# Fitting an antibody Fv to the cysteine loop and helices of NMB0681

A cysteine sits in a loop just ahead of a proline and a helix in NMB0681, a putative sulfur carrier protein from Neisseria meningitidis serogroup B. This protein was the target for an antibody Fv.

Target sequence: MNSETLDVTGLKCPLPILRAKKALAQMQQGDVLTVLATDGGAPGDFEAFCRQTGHVLLDASEQDGVFTLVVQHK

Starting Fv: VH: QVQLQESGPGLVKPSQTLSLTCSFSGFSLDKFDNFLGWIRQPSGKGLEWLAHILGATGPLYNPSLKSRLTISKDTSKNQVSLKITSVTAADTAVYFCAHGNWLDVDKNYWGQGTLVTVSS VL: DIQMTQSTSSLSASVGDRVTITCRASQSIGYDQNWYQQKPGKAVKLLIYYANKLQSGVPSRFSGSGSGTDYTLTISSLQQEDFATYFCQQSENLTLTFGQGTKLEIK

Predicted structure:
Amino acid sequence: MNSETLDVTGLKCPLPILRAKKALAQMQQGDVLTVLATDGGAPGDFEAFCRQTGHVLLDASEQDGVFTLVVQHK
Amino acid sequence: QVQLQESGPGLVKPSQTLSLTCSFSGFSLDKFDNFLGWIRQPSGKGLEWLAHILGATGPLYNPSLKSRLTISKDTSKNQVSLKITSVTAADTAVYFCAHGNWLDVDKNYWGQGTLVTVSS
Amino acid sequence: DIQMTQSTSSLSASVGDRVTITCRASQSIGYDQNWYQQKPGKAVKLLIYYANKLQSGVPSRFSGSGSGTDYTLTISSLQQEDFATYFCQQSENLTLTFGQGTKLEIK
């Protein structure tokens, strides 16, 4: 299982989701994408994105205004 | 159920500003996944995307026309407006309002279009 | 900017024919490609999304294929109502671009 980090800090809705969608399309089942975001809507957006696509949101945390969203490819 | 209705001036003189309005219902532009925009089609020609507005972000514009375009939304009226400045005969087209969704790509709805003619 | 090219501007075919319309992207867009149908006096209609998925209410004689730069719309047995212009479109990024269109004329 591979892991990748995607830095989308500074980007606003829907760019974090679009970038994550593109990154996941290049990954395989079970691979993990760690997304760094600053858009306040990102945790909710990624919850909805994962629910709709079948990807798994393994973790969503925040430190100093930066959200870390850990997504496992279905 | 999504509904879209274009409204426009019909006839505009060269060098003036063209203003278009799309009234919509059946979805919210406050969420990140919905977008609403404008596509035009000159008679006998292809489709040209002009601009769209997404969720809570600012608008996106066709780079070749960006200096002449302004798209805005009025959520209190469920309307999206497009202005095109300094029009010429090349701006004569049918203008469509269209809705899309980044997550549910099959959710795609177009208005019937409104003809705008630029003529002296 | 991503350019979508439909090299054939018009086709003529007979009812019952198998028809293929092609489209090429200027860079890889994966499965982020759609097909639209436009009939005179009618609203534009989504036929195929995500390169190969059939939109609800679209007859099964329509199909799409491709994943990268080359995309194909196929009508397996052409019907009279299929006279229309067909547009390919990329949806890989936030800016949308369309091919020039292929007008299908039925003999």

Every structure described here was predicted, and every statement about binding was inferred from those predictions rather than measured. At each step, a script applied changes to the template, meaning the best design so far. Binder residues carry H: or L: for the heavy or light chain, target residues have no prefix, and numbering is sequential along each chain.

## The heavy-chain loops and CDR-L3

In step 1, H:F32G/H:L54F/H:L103P was expected to bind as poorly as the starting Fv. It removed an aromatic ring from CDR-H1, added one to CDR-H2 and put a rigid proline into CDR-H3. Neither design could be placed reliably on the target, so there were no contacts to compare.

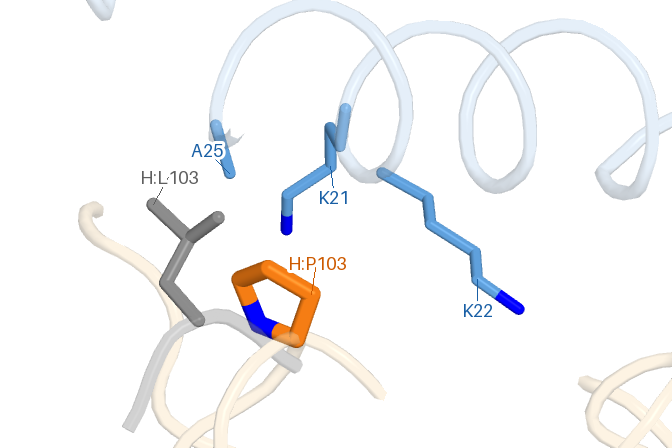
H:L103P near K21, K22 and A25, with the old binder laid onto the new pose, the old side chain gray, the new one orange and target residues blue. Only one of the repeated predictions is pictured each time, with dashes for its possible hydrogen bonds; the text follows the consensus of the predictions, so the two can differ.

Step 2, H:T57G/H:D104L/L:L94Y, left predicted binding equally poor. CDR-H2 gained flexibility, CDR-H3 traded an acid for a hydrophobic group and CDR-L3 gained a ring, but no clear binding mode emerged.

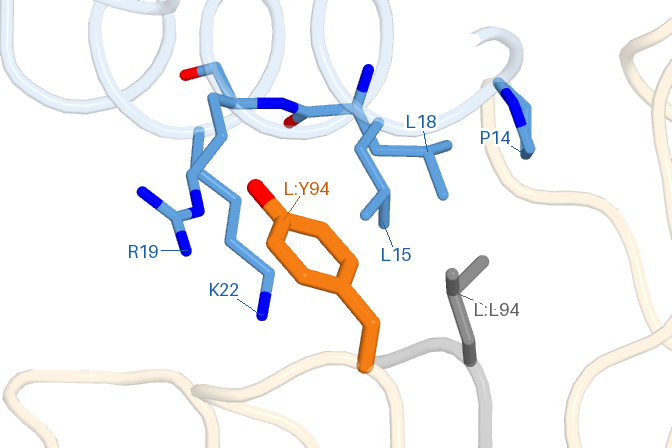
L:L94Y with target residues P14, L15, L18 and R19.

H:F32N/H:T57M/H:L103V, in step 3, was also expected to be no stronger a binder. With a more polar CDR-H1, a greasier CDR-H2 and a shorter side chain in CDR-H3, the placement stayed uncertain.

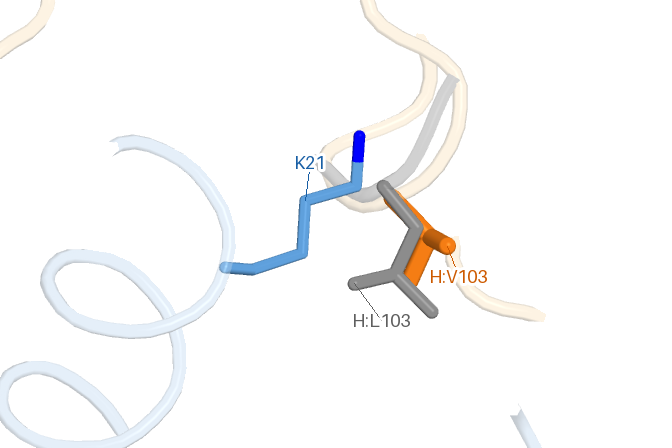
H:L103V beside K21, with the old binder superposed on the new pose.

Step 4 introduced H:T57G/H:D104S/L:E92Y, and the prediction remained just as poor. Neutral side chains replaced acids in both CDR3 loops without settling the Fv on any site.

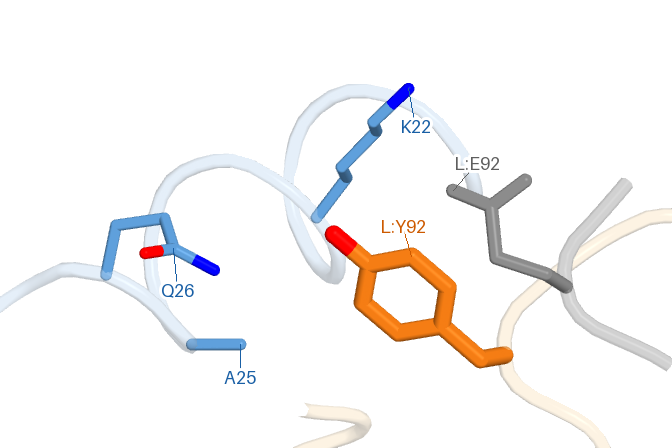
L:E92Y with K22, A25 and Q26 of the target.

For H:D104H/L:N93E/L:L94W, step 5, expected binding was again unchanged. An acid left CDR-H3 while another entered CDR-L3 beside a bulky tryptophan, and the complex remained ill defined.

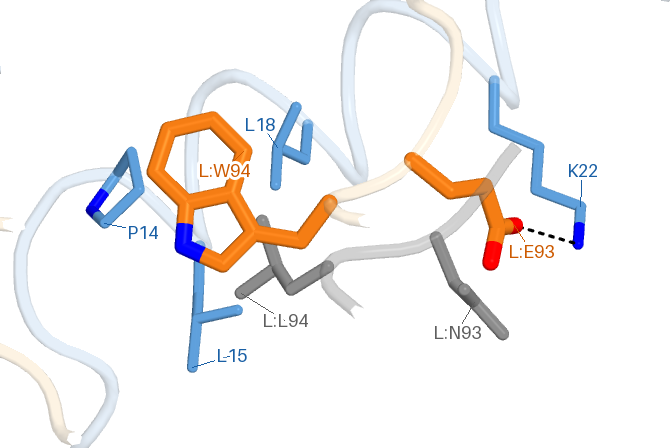
L:L94W and L:N93E near P14, L15, L18 and K22.

Step 6, H:L54A/H:L103M/L:N93Y, was predicted to fare as poorly as the start, which remained the template. Trimming CDR-H2, placing a flexible methionine in CDR-H3 and enlarging a CDR-L3 side chain yielded no interpretable interface.

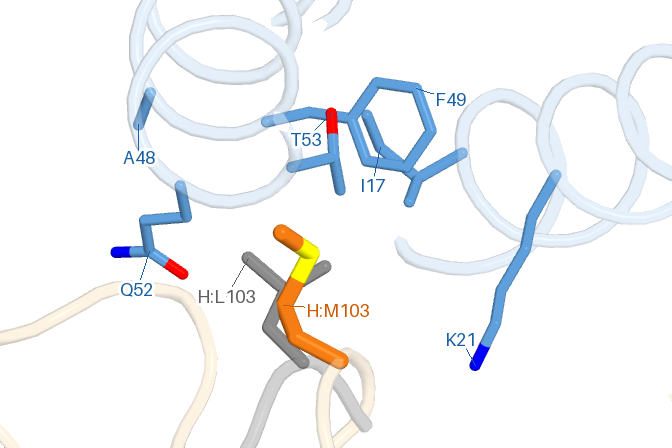
H:L103M with I17, K21, F49 and Q52.

## CDR-L1, neighboring loops and the basic helix

In step 7, H:N34S/H:L60N/L:G30D was expected to be a stronger binder and became the template. The Fv now had a defined position on the target. In CDR-L1, L:D30 lay against K22 and formed a salt bridge and a backbone hydrogen bond with it. An acid plausibly suited this helix, which also carries the basic R19 and K21. H:S34 and H:N60 made no consistent target contact, but they may have reshaped their loops, so the gain could not be assigned to the aspartate alone.

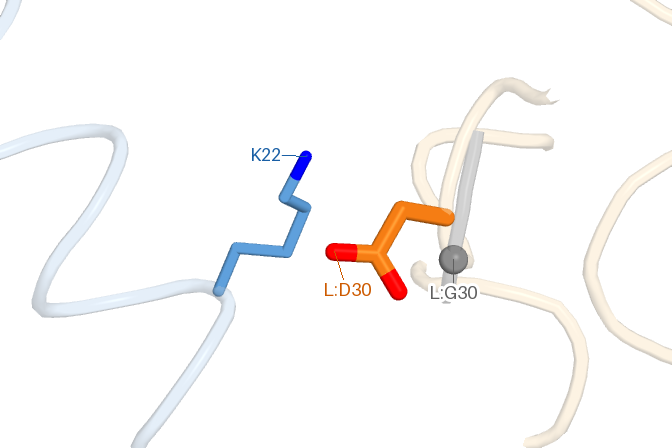
L:G30D beside K22, with the old binder laid onto the new pose.

Step 8, H:T57G/H:W102F/L:E92Y, was expected to give a weaker binder. In the template, H:T57 rested on C13 and P14, H:W102 lay on L18 and made a backbone hydrogen bond to K21, and L:E92 formed a salt bridge with K22. The variant could no longer be placed reliably. Removing the threonine's support for the cysteine loop was one possible cause.

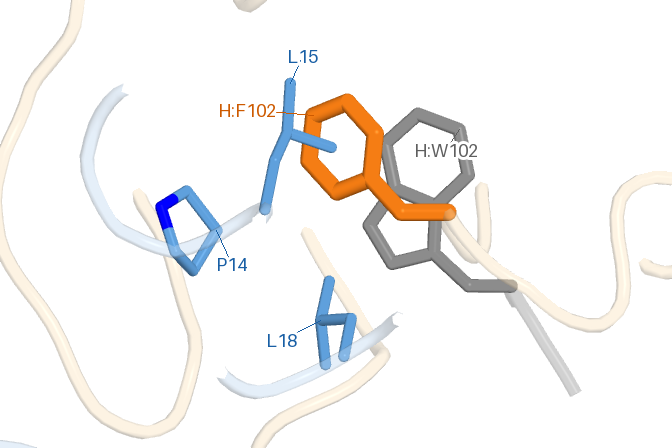
H:W102F near P14, L15 and L18, with the old binder superposed on the new pose.

A weaker binder was also expected from H:F32L/L:K53L/L:N93Y in step 9. Beforehand, H:F32 touched C13, L:K53 in CDR-L2 leaned on A25 and hydrogen-bonded to its backbone, and L:N93 hydrogen-bonded to R19. Afterwards the binding mode was unresolved. A leucine side chain cannot donate lysine's hydrogen bond, and tyrosine is much larger than asparagine, so disturbed polar contacts may have contributed.

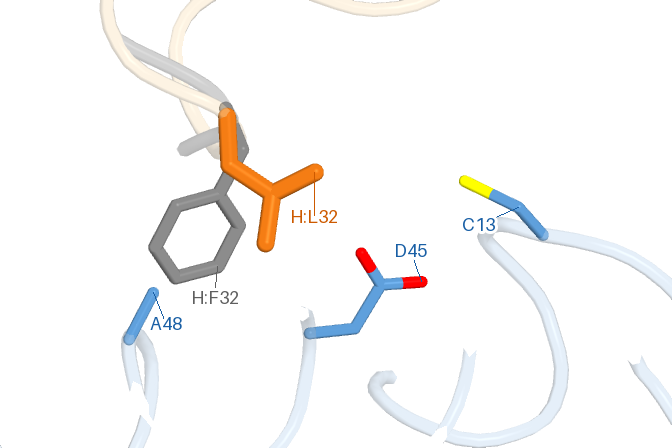
H:F32L with C13, D45 and A48, the old binder overlaid on the new pose.

Step 10 made H:W102Y/L:D32Q/L:E92Y, which was predicted to bind more weakly. All the replaced residues had faced the basic helix, H:W102 at L18 and K21 and both acids at K22. The defined placement was lost, perhaps partly because L:D32 no longer offered a negative charge beside the lysine.

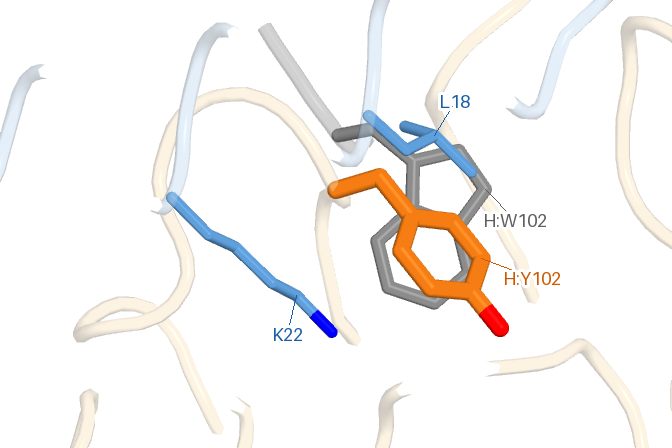
H:W102Y near target residues L18 and K22.

## The CDR3 loops and the surface around P14

H:W102F/H:D104E/L:T95P, step 11, was expected to be a far stronger binder and was carried forward. The Fv shifted on the target. Whereas the tryptophan had contacted L18 and K21, H:F102 nestled against P14, I17 and L18, a nonpolar patch suited to a phenyl ring. H:F32 gained contacts with D45, A48 and F49 on another helix, while CDR-L1 gave up packing against K22 and Q26.

Neither H:E104 nor L:P95 consistently touched the target, although proline may have stiffened CDR-L3. Because H:W102F had also appeared in step 8, any benefit from it seemed to depend on the accompanying changes.

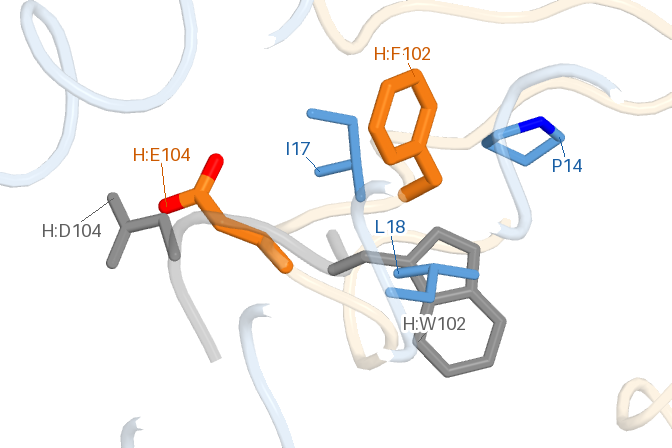
H:W102F and H:D104E with P14, I17 and L18.

Step 12, L:Y31D/L:E92Y/L:L96W, was expected to be a stronger binder still and became the template. L:Y92 gave up the glutamate's salt bridges to R19 and K22, but kept the backbone hydrogen bond to R19 and lay against that residue, as aromatic rings often do with arginine. L:W96 grazed P14 and L15, where leucine had made no lasting contact. L:D31 had no steady partner, though its charge may have offset the lost acid. The individual contributions were not separated.

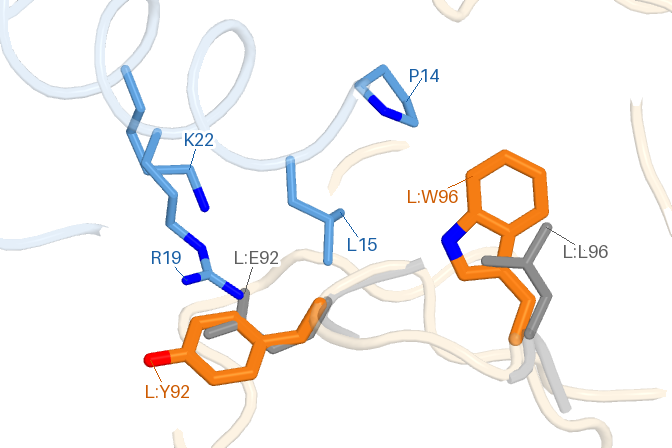
L:E92Y and L:L96W near P14, L15, R19 and K22.

With H:L103Q/L:S91W/L:Y92W in step 13, expected binding stayed about the same, and the template was retained. H:Q103 preserved the leucine's backbone hydrogen bond to K21 and its contact with F49, and added a hydrogen bond to Q52. L:W91 reached L18, where serine had only brushed L15, and L:W92 engaged R19 as tyrosine had. Elsewhere, H:H52 gained a hydrogen bond to the C13 backbone, but H:F32 lost I17 and D45 and H:T57 lost C13. Gains and losses may have cancelled.

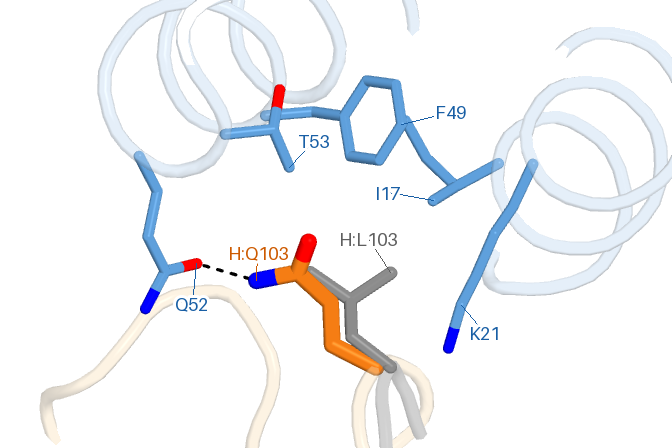
H:L103Q with K21, F49 and Q52.

## CDR-H2 between C13 and D45

In step 14, H:D33E/H:T57G/H:F102W was expected to be a weaker binder. H:T57 had sat against C13 and G41 and held D45 through backbone and side-chain hydrogen bonds, and glycine kept none of this. H:W102 retained the phenylalanine's partners and also reached F49, while H:F32 lost contact with I17 and F49. Either acid at H:33 merely brushed Q52. Both the missing threonine and crowding by the larger ring were plausible causes.

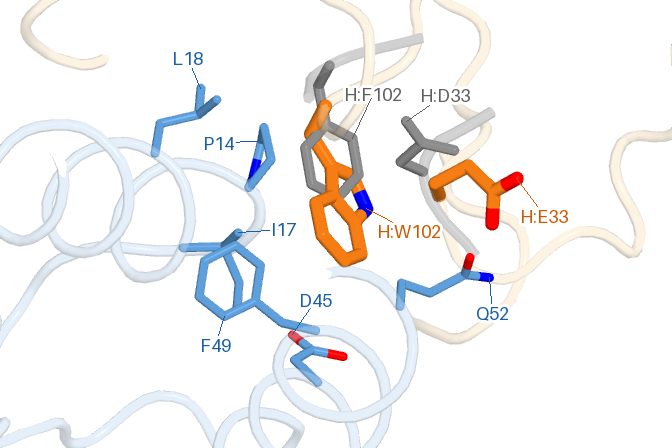
H:F102W and H:D33E with P14, I17, L18, F49 and Q52.

Step 15, H:A56K/L:Q33L/L:W96L, likewise lowered predicted binding. The light contacts of H:A56 with C13 and D45 disappeared, as did those of L:W96 with P14 and L15. The new lysine formed no lasting salt bridge with D45, and L:33 had no steady contact before or after. The neighboring H:T57 slipped off C13 and G41, and H:F32 off I17, suggesting that residues at the margin helped position the central ones.

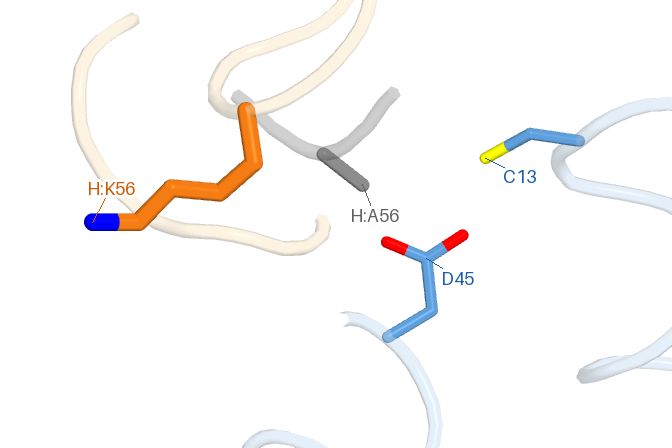
H:A56K near C13 and D45.

H:D33G/H:A56S/H:T57G was expected to yield a weaker binder in step 16. H:G33 lost a faint contact with Q52, and H:S56 still grazed D45 but no longer C13. Glycine at H:57 again abolished the contacts with C13, G41 and D45. Since H:F102 was unchanged this time, the result strengthened the inference that the threonine mattered, although added loop flexibility could also have contributed.

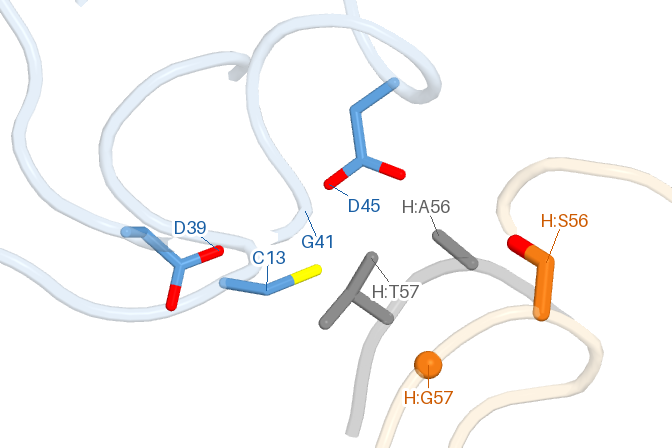
H:T57G and H:A56S with C13, D39, G41 and D45.

Step 17, H:T57N/H:N60I/L:S91I, was expected to bind about as well as the template and was not adopted. H:N57 kept contact with C13 and a hydrogen bond to D45, though not the backbone bond or the contact with G41. H:I60 lost the asparagine's hydrogen bond to the C13 backbone and only skimmed K12 and C13, while L:I91 brushed L15 as serine had. A small hydrogen-bond donor at H:57 therefore appeared adequate. H:F102 also drew away from I17 and L18, and the contacts did not explain why these losses cost so little.

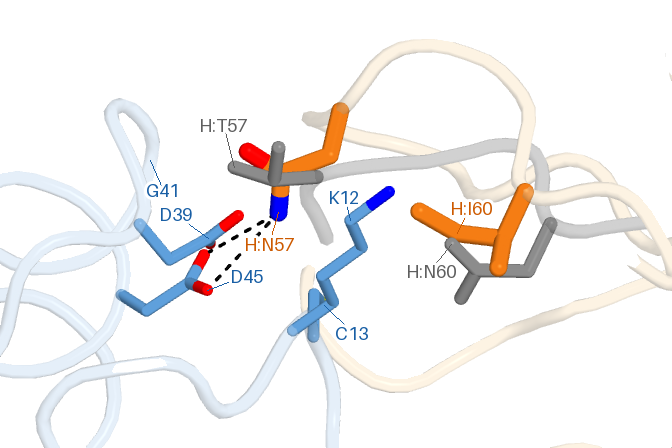
H:T57N and H:N60I near K12, C13, G41 and D45.

For step 18, H:A56K/H:T57G/L:W96L, the expectation was a weaker binder. None of the new residues held a steady contact, so the links from these positions to C13, G41, D45, P14 and L15 were gone. H:L54 moved from P14 to C13, but it had also done so in step 17 without a net penalty. The vacated contacts were thus the likelier explanation.

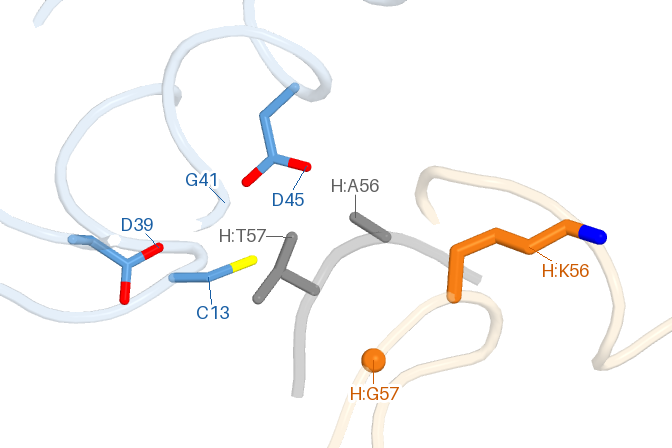
H:T57G and H:A56K with C13, D39, G41 and D45.

## The hydrophobic contacts at F49 and L15

In step 19, H:F32V/H:L103Y/L:L94V was expected to be a far weaker binder. In the template, H:F32 spanned I17, D45, A48 and F49, H:L103 lay on F49 while its backbone bonded to K21, and L:L94 covered L15. The variant had no dependable placement. The valines may have been too short to reach these surfaces, or the tyrosine too bulky beside F49, but no single change could be blamed.

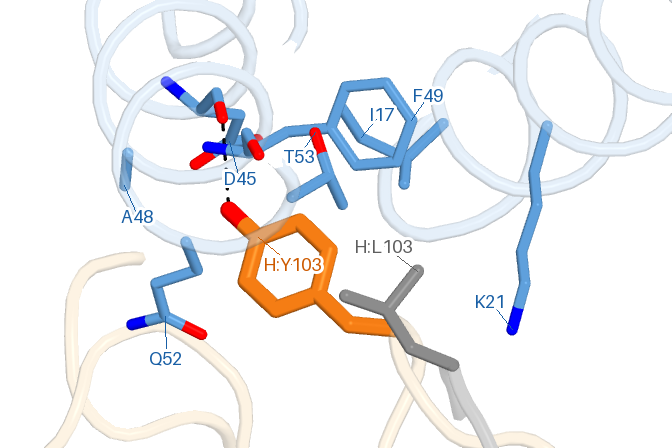
H:L103Y with I17, K21, A48, F49 and Q52.

## The whole interface

The best design overall came from step 12 and combined H:N34S/H:L60N/H:W102F/H:D104E with L:G30D/L:Y31D/L:E92Y/L:T95P/L:L96W. It was expected to be a far stronger binder than the start, although its interface was predicted with only moderate confidence.

Final Fv: VH: QVQLQESGPGLVKPSQTLSLTCSFSGFSLDKFDSFLGWIRQPSGKGLEWLAHILGATGPNYNPSLKSRLTISKDTSKNQVSLKITSVTAADTAVYFCAHGNFLEVDKNYWGQGTLVTVSS VL: DIQMTQSTSSLSASVGDRVTITCRASQSIDDDQNWYQQKPGKAVKLLIYYANKLQSGVPSRFSGSGSGTDYTLTISSLQQEDFATYFCQQSYNLPWTFGQGTKLEIK

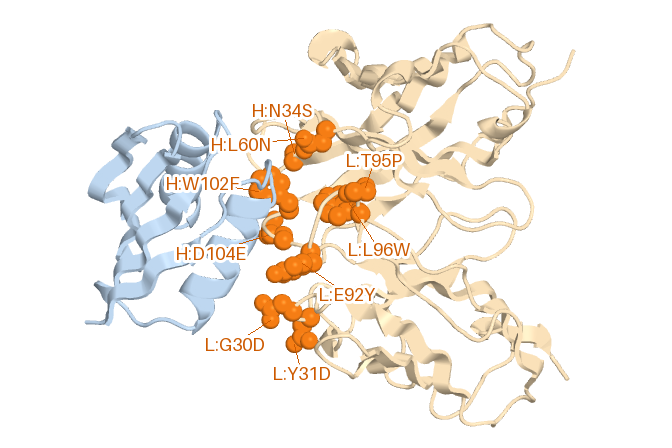
The whole final complex, with the target pale blue, the binder pale orange and side chains that differ from the start as orange spheres.

The predictions favored a hydrophobic center with polar contacts on either side. Phenylalanines at H:32 and H:102 covered the surface from P14, I17 and L18 across to A48 and F49, supported by leucines at H:54 on P14, H:103 on F49 and L:94 on L15. Glutamine also seemed tolerable at H:103, where it kept the backbone bond to K21.

Beside C13, the models favored a small hydrogen-bond donor at H:57, threonine or asparagine, to engage D45. The bond from H:N60 to the C13 backbone appeared more expendable. Along the basic helix, they favored aspartates at L:30 and L:32 paired with K22, and an aromatic residue at L:92 with asparagine at L:93 for R19.

Weaker predicted binding accompanied glycine at H:57, lysine at H:56 together with loss of L:W96, smaller side chains at H:32, and removal of the acid at L:32. The largest predicted loss came from shortening H:32 and L:94 while enlarging H:103. Because every change was made alongside others, these preferences remained inferences from combinations.